Scientist: The target is an IrrE N-terminal-like domain-containing protein from Bacillales. Its site is a largely hydrophobic helical surface, bordered by a short strand and loops, and the binder is a 77-residue minibinder.

Target sequence: MMLPDKIKIAGVNYAVERAEELNNDPGDMGECIYQKALIRIKSNMAMDKQHQTFIHEMIHACIEEAGFGEQDEDFVNRVSIILHQVLKDNDFAWLKSE

Starting binder: LEELLKKLVEKLEKAFEAQGDPAKEILEPLRNAYKEFGNEPIVKRLVAENANDPEAMAIQLFGIFHGLEMEKKKREQ

Co-folded model of the target and the binder:
Amino acid sequence: MMLPDKIKIAGVNYAVERAEELNNDPGDMGECIYQKALIRIKSNMAMDKQHQTFIHEMIHACIEEAGFGEQDEDFVNRVSIILHQVLKDNDFAWLKSE
Amino acid sequence: LEELLKKLVEKLEKAFEAQGDPAKEILEPLRNAYKEFGNEPIVKRLVAENANDPEAMAIQLFGIFHGLEMEKKKREQ
């Protein structure tokens, strides 16, 4: 999976930026700014870490945009790690046929 | 769209099974959520909106299933 410039999440068009610095805690790898519909991924990281982080932020954005009030950060972390590996190691292109 | 969702879930299940022990904490919740929530209108809309991007569909599906499960737990308190 490549990092796109934009992606539709739960019906909302999010912009995706790669950034040398994040606006939040300097130790973070990514951030999701819901009010701006913007995902920012720290660019000074290995590509696999950027992809993993992108999945993490997408899940957060999806839960938020779907209107759910609570998230389990440990679950989101675990899913983003395993799902990144699954998507990287398997070909899902056959599902694109309508 | 029901068939597309079924195929995606089946492919995810097989992929998680191939991962072994680290994935089991994800696999069982996926199976349970699909059985319970697979026909919810929000899930059907997700599938329709992402029919041409199965990787995006998979990512968002986990988000939606998680949100539905958390709402269920809150209601059962």

Colleague: However reasonable they sound, the structures and binding effects here are all computed predictions, not measurements. Each variant is compared with the baseline, the best design so far.

Scientist: Binder Q60, in helix 4, hydrogen-bonds to the backbone of target K8 and A10 and rests against I9 and C62. What does Q60R do?

Colleague: It is predicted to bind more weakly. Arginine keeps K8 and C62 and reaches M58, but loses A10 and I9. Binder E49 also loses its bond to target G11, and binder I64 leaves C62. The longer, charged side chain probably fits this strand edge poorly.

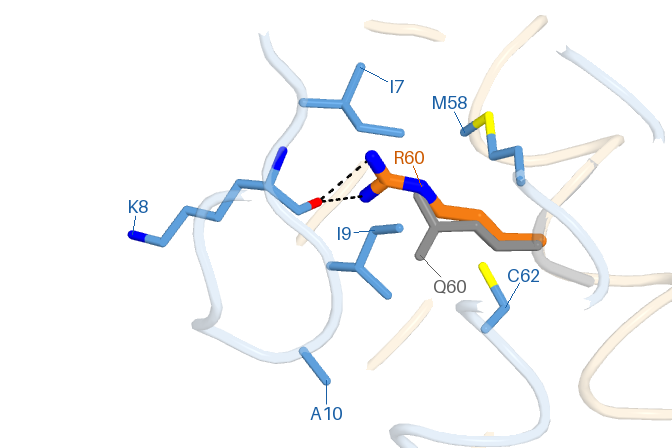
Q60R near target K8, I9, A10 and C62, with the old side chain gray, the new one orange and target residues blue. Here and below, any dashes link polar atoms that lie close in one sampled model; the text follows the consensus of the predictions, so the two can differ.

Scientist: In helix 1, binder Q19 touches and hydrogen-bonds to target Q85. What about Q19A?

Colleague: It ranks about the same, so the baseline stays. Alanine only grazes Q85, suggesting that the hydrogen bond contributes little.

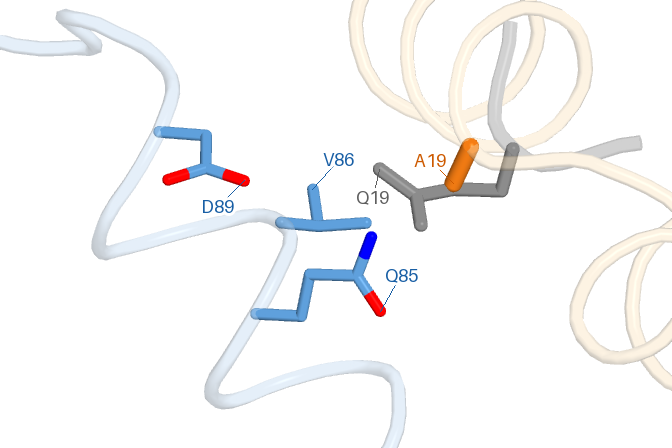
Q19A beside target Q85, V86 and D89.

Scientist: Binder G63, in helix 4, hardly reaches target I59 and I63. How does G63A fare?

Colleague: It is superior by the score and becomes the baseline. Alanine settles against target I59 and C62, and binder Q60 gains target M58, though binder H66 loses its bond to target D72. The methyl probably fills a hydrophobic gap, and alanine also favors a helix more than glycine does.

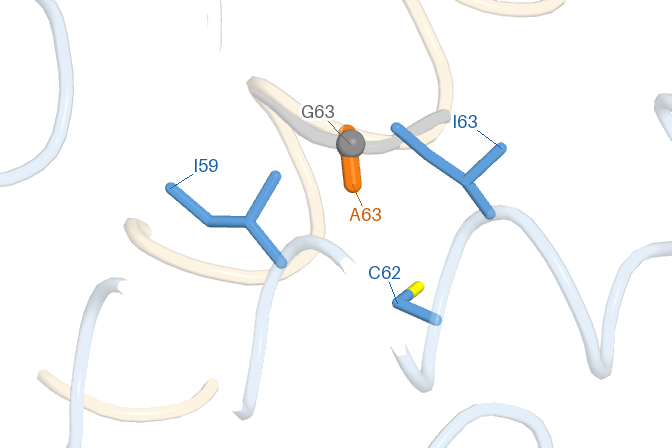
G63A with target I59, C62 and I63.

Scientist: Binder F16, in helix 1, lies against target I82 and V86. What happens with F16M?

Colleague: The ranking holds level, and the edit is not kept. Methionine only brushes V86, which binder A15 loses. Gains elsewhere may compensate, including bonds from binder N52 and H66 to target K96 and D72.

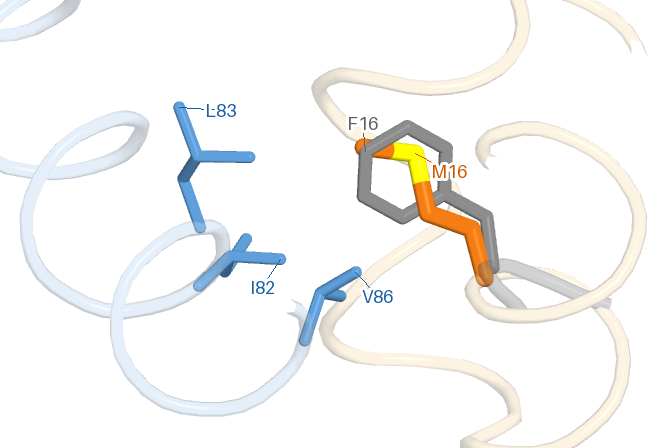
F16M near target I82, L83 and V86.

Scientist: Binder E25, in helix 2, forms a salt bridge with target R78. And E25D?

Colleague: Predicted binding is essentially unchanged, so E25 stays. Aspartate makes the same bridge, which apparently tolerates either length.

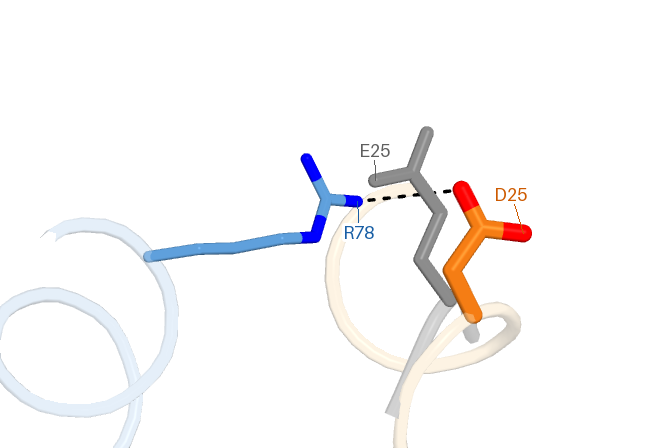
E25D with target R78.

Scientist: In this baseline, binder Q19 contacts target Q85 and V86. What does Q19D give?

Colleague: A similar rank, and no new baseline. Aspartate sits near the like charge of target D89, and binder A15 loses target V86. These contacts don't explain why there is no penalty.

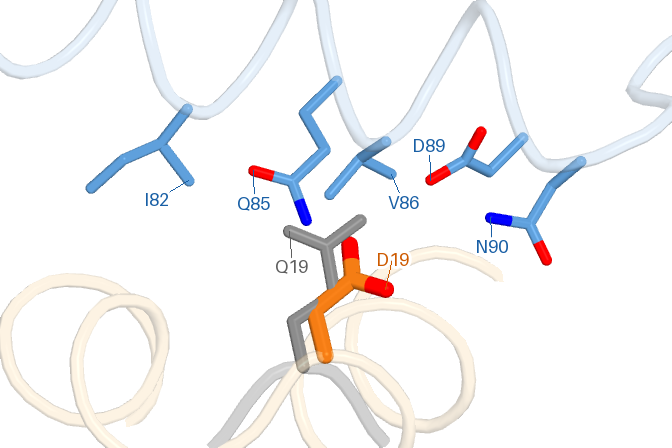
Q19D among target Q85, V86 and D89.

Scientist: Binder A23, in helix 2, just skims target I82. How about A23T?

Colleague: It is about as likely to bind, by the model, and is set aside. Threonine makes no lasting target contact, so this position seems peripheral.

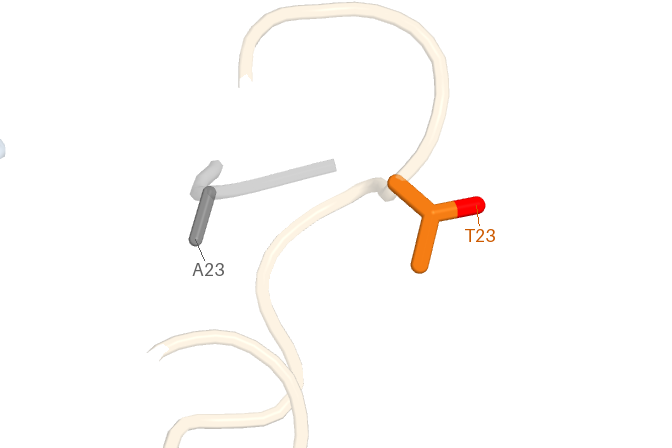
A23T, with the old binder laid onto the new pose and no target residue close enough to draw.

Scientist: Binder K7 contacts target W94 and L95, while binder K11 contacts F92 and W94 and bonds to the D91 backbone. Binder Q60 holds the strand edge. What if K7L, K11L and Q60H come together?

Colleague: That variant ranks far worse and is dropped. The model cannot place the binder reliably, so there are no new contacts to interpret. Losing hydrogen bonds to the target backbone could matter, but this variant cannot assign blame to any single edit.

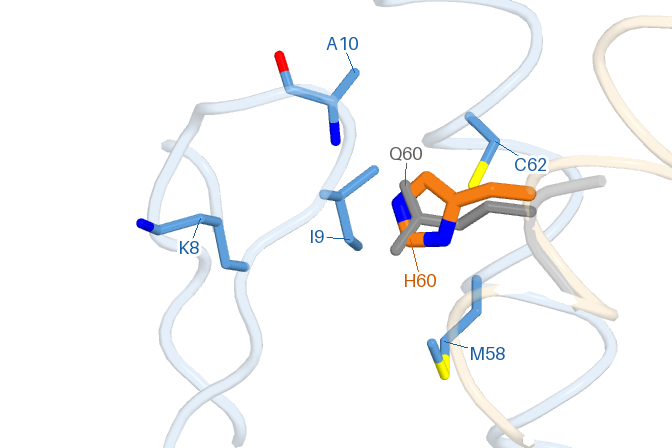
Q60H, one of the combined edits, with target K8, A10 and C62.

Scientist: Back to binder Q19, against target Q85 and V86. What comes of Q19M?

Colleague: It is comparable by the score, so glutamine remains. Methionine lies against target I82 and Q85. Elsewhere, binder A63 gains target I63 and the H66 bond returns, while binder M70 loses target E70. Position 19 appears tolerant of quite different chemistries.

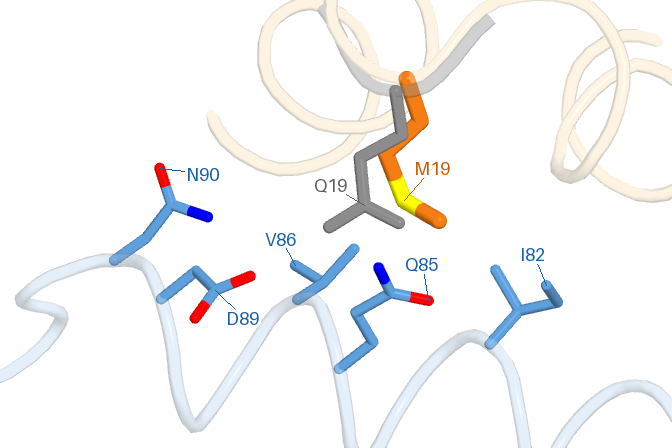
Q19M near target I82, Q85 and V86.

Scientist: And Q60H alone, replacing the glutamine that bonds to target K8 and A10 and touches I9, M58 and C62?

Colleague: It is expected to be a weaker binder, so Q60 stays. Histidine retains only the A10 bond and the C62 contact. Glutamine's flexible amide can both donate and accept hydrogen bonds, and it seems to match this backbone better than either histidine or arginine.

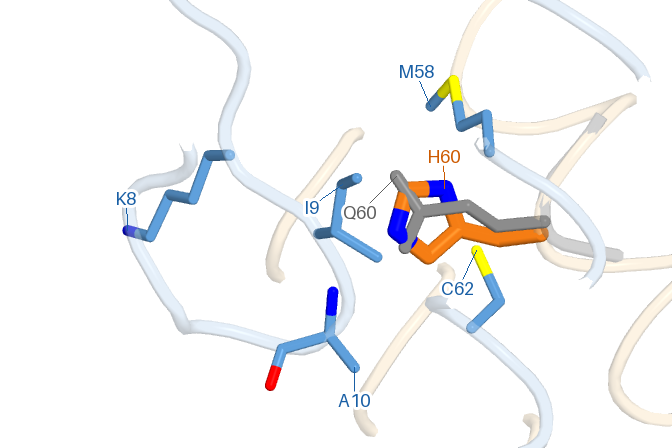
Q60H with target K8, I9, A10, M58 and C62.

Scientist: Binder L12, in helix 1, sits against target F92. What does L12E do?

Colleague: It is far less likely to bind, by the model, and is discarded. Glutamate finds no stable partner. Binder L8 and K11 also come off F92, and A15 off V86, though binder I42 gains target A66. A charge in this hydrophobic cluster probably dislodges helix 1.

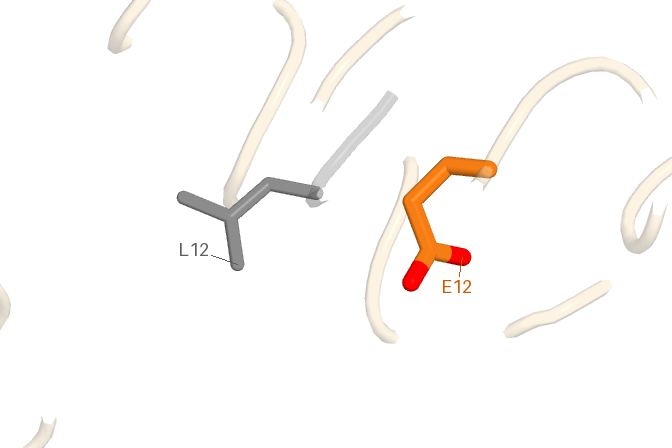
L12E, with the old binder overlaid on the new pose and no target residue near enough to show.

Scientist: What about K7E, where the binder's lysine leans on target W94 and L95?

Colleague: The rank hardly moves, and K7 is retained. Glutamate only grazes both residues, while binder Q19 regains its bond to target Q85. The lysine's contacts look dispensable.

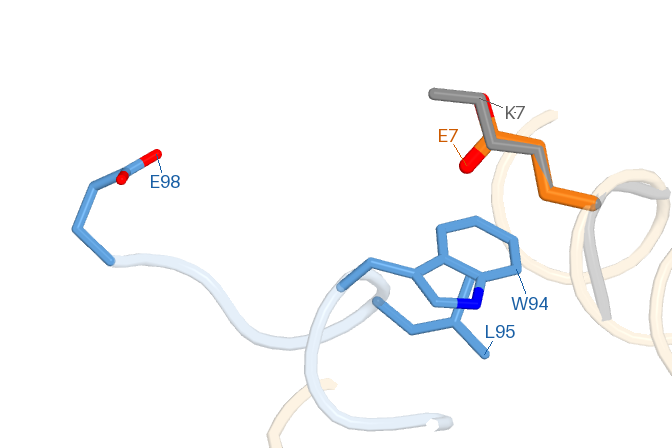
K7E near target W94, L95 and E98.

Scientist: Binder L1, at the chain's start, has no regular target contact. Q19 meets target Q85 and V86, and P22, in helix 2, skims target I82. How do L1D, Q19A and P22R fare together?

Colleague: This variant is predicted to bind more tightly, and all three edits carry forward. D1 stays off the target, A19 bonds through its backbone to Q85, and R22 brushes I81 and I82. Binder H66 also regains its bond to target D72. Q19A alone is neutral in the starting design, and nothing isolates the other edits, so the credit belongs to the set.

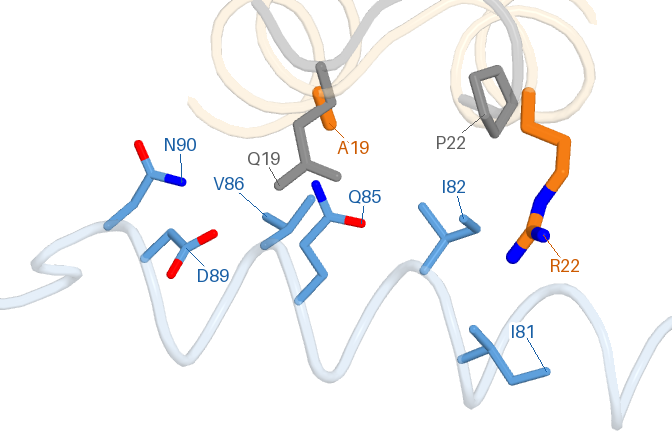
Q19A and P22R with target I81, I82, Q85 and V86.

Scientist: Binder A15, in helix 1, touches target V86. What follows from A15G?

Colleague: Expected binding is much the same, so alanine stays. Glycine scarcely reaches target V86 and N90, and binder A19 loses its bond. Binder F16 gains target L83, which may offset those losses.

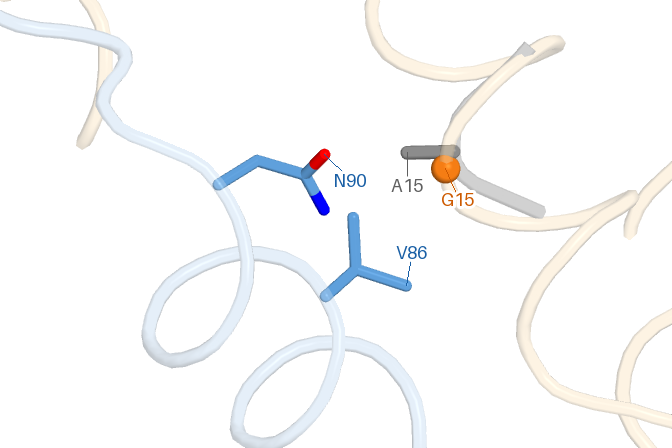
A15G beside target V86 and N90.

Scientist: Binder H66, in helix 4, bonds to the backbone of target D72 and rests against D72 and F75. And H66T?

Colleague: It is inferior by the score and is not adopted. Threonine keeps only F75, although binder F16 and I42 gain target L83 and A66. The shorter side chain probably covers this patch less well. The hydrogen bond alone is a doubtful explanation, since G63A loses it and still ranks better.

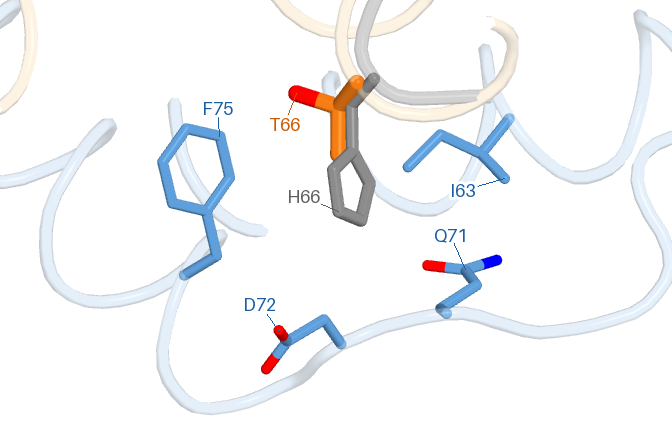
H66T with target I63, Q71, D72 and F75.

Scientist: Binder F16 still contacts target I82 and V86. What does F16M do on the present baseline?

Colleague: Here it is expected to be a stronger binder, and it becomes the baseline. Methionine only brushes target L83 and V86, while binder A15 loses V86 and the A19 and H66 bonds disappear, so the contacts don't explain the gain. The same edit is neutral without L1D, Q19A and P22R, which suggests that its value depends on its surroundings.

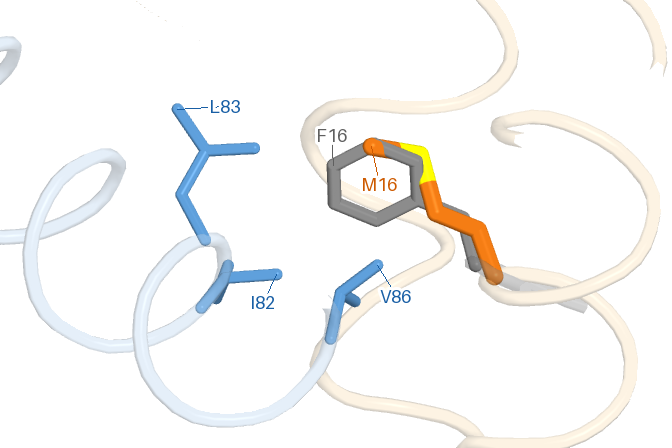
F16M with target I82, L83 and V86.

Scientist: Which design is best overall?

Colleague: The one carrying L1D, F16M, Q19A, P22R and G63A. It ranks far better than the start, and its interface is predicted with confidence.

Final binder: DEELLKKLVEKLEKAMEAAGDRAKEILEPLRNAYKEFGNEPIVKRLVAENANDPEAMAIQLFAIFHGLEMEKKKREQ

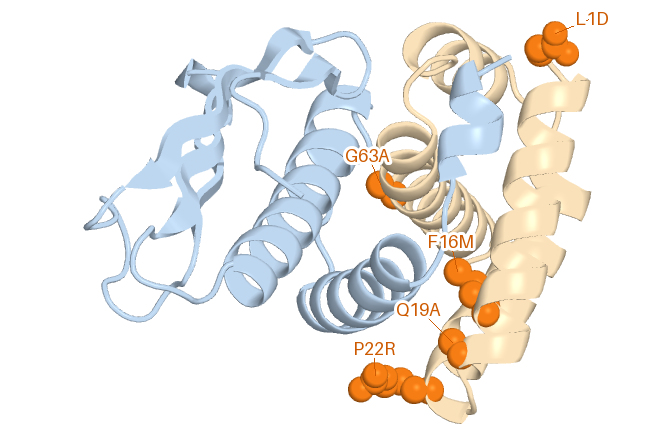
The final complex, with the target pale blue, the binder pale orange and side chains that differ from the start as orange spheres.

Scientist: So what does this target want from a binder?

Colleague: The predictions favor a hydrophobic face on helix 4. Binder I59 meets target I55, M58 and L87, binder F62 meets V79 and L83, and a small alanine at 63 fits against target I59 and C62. Of those three positions, only 63 is probed by an edit. Alongside them, the model prefers glutamine at 60 to bond with the backbone of target K8 and A10, and histidine at 66 against target D72 and F75.

On helix 1, it favors leucine at 12, joining binder L8 and K11 around target F92, and methionine at 16 in the final context. Binder positions 7, 15, 19 and 23 look tolerant, and either acidic residue at 25 pairs with target R78. The predictions argue against a negative charge at 12, arginine or histidine at 60, and threonine at 66.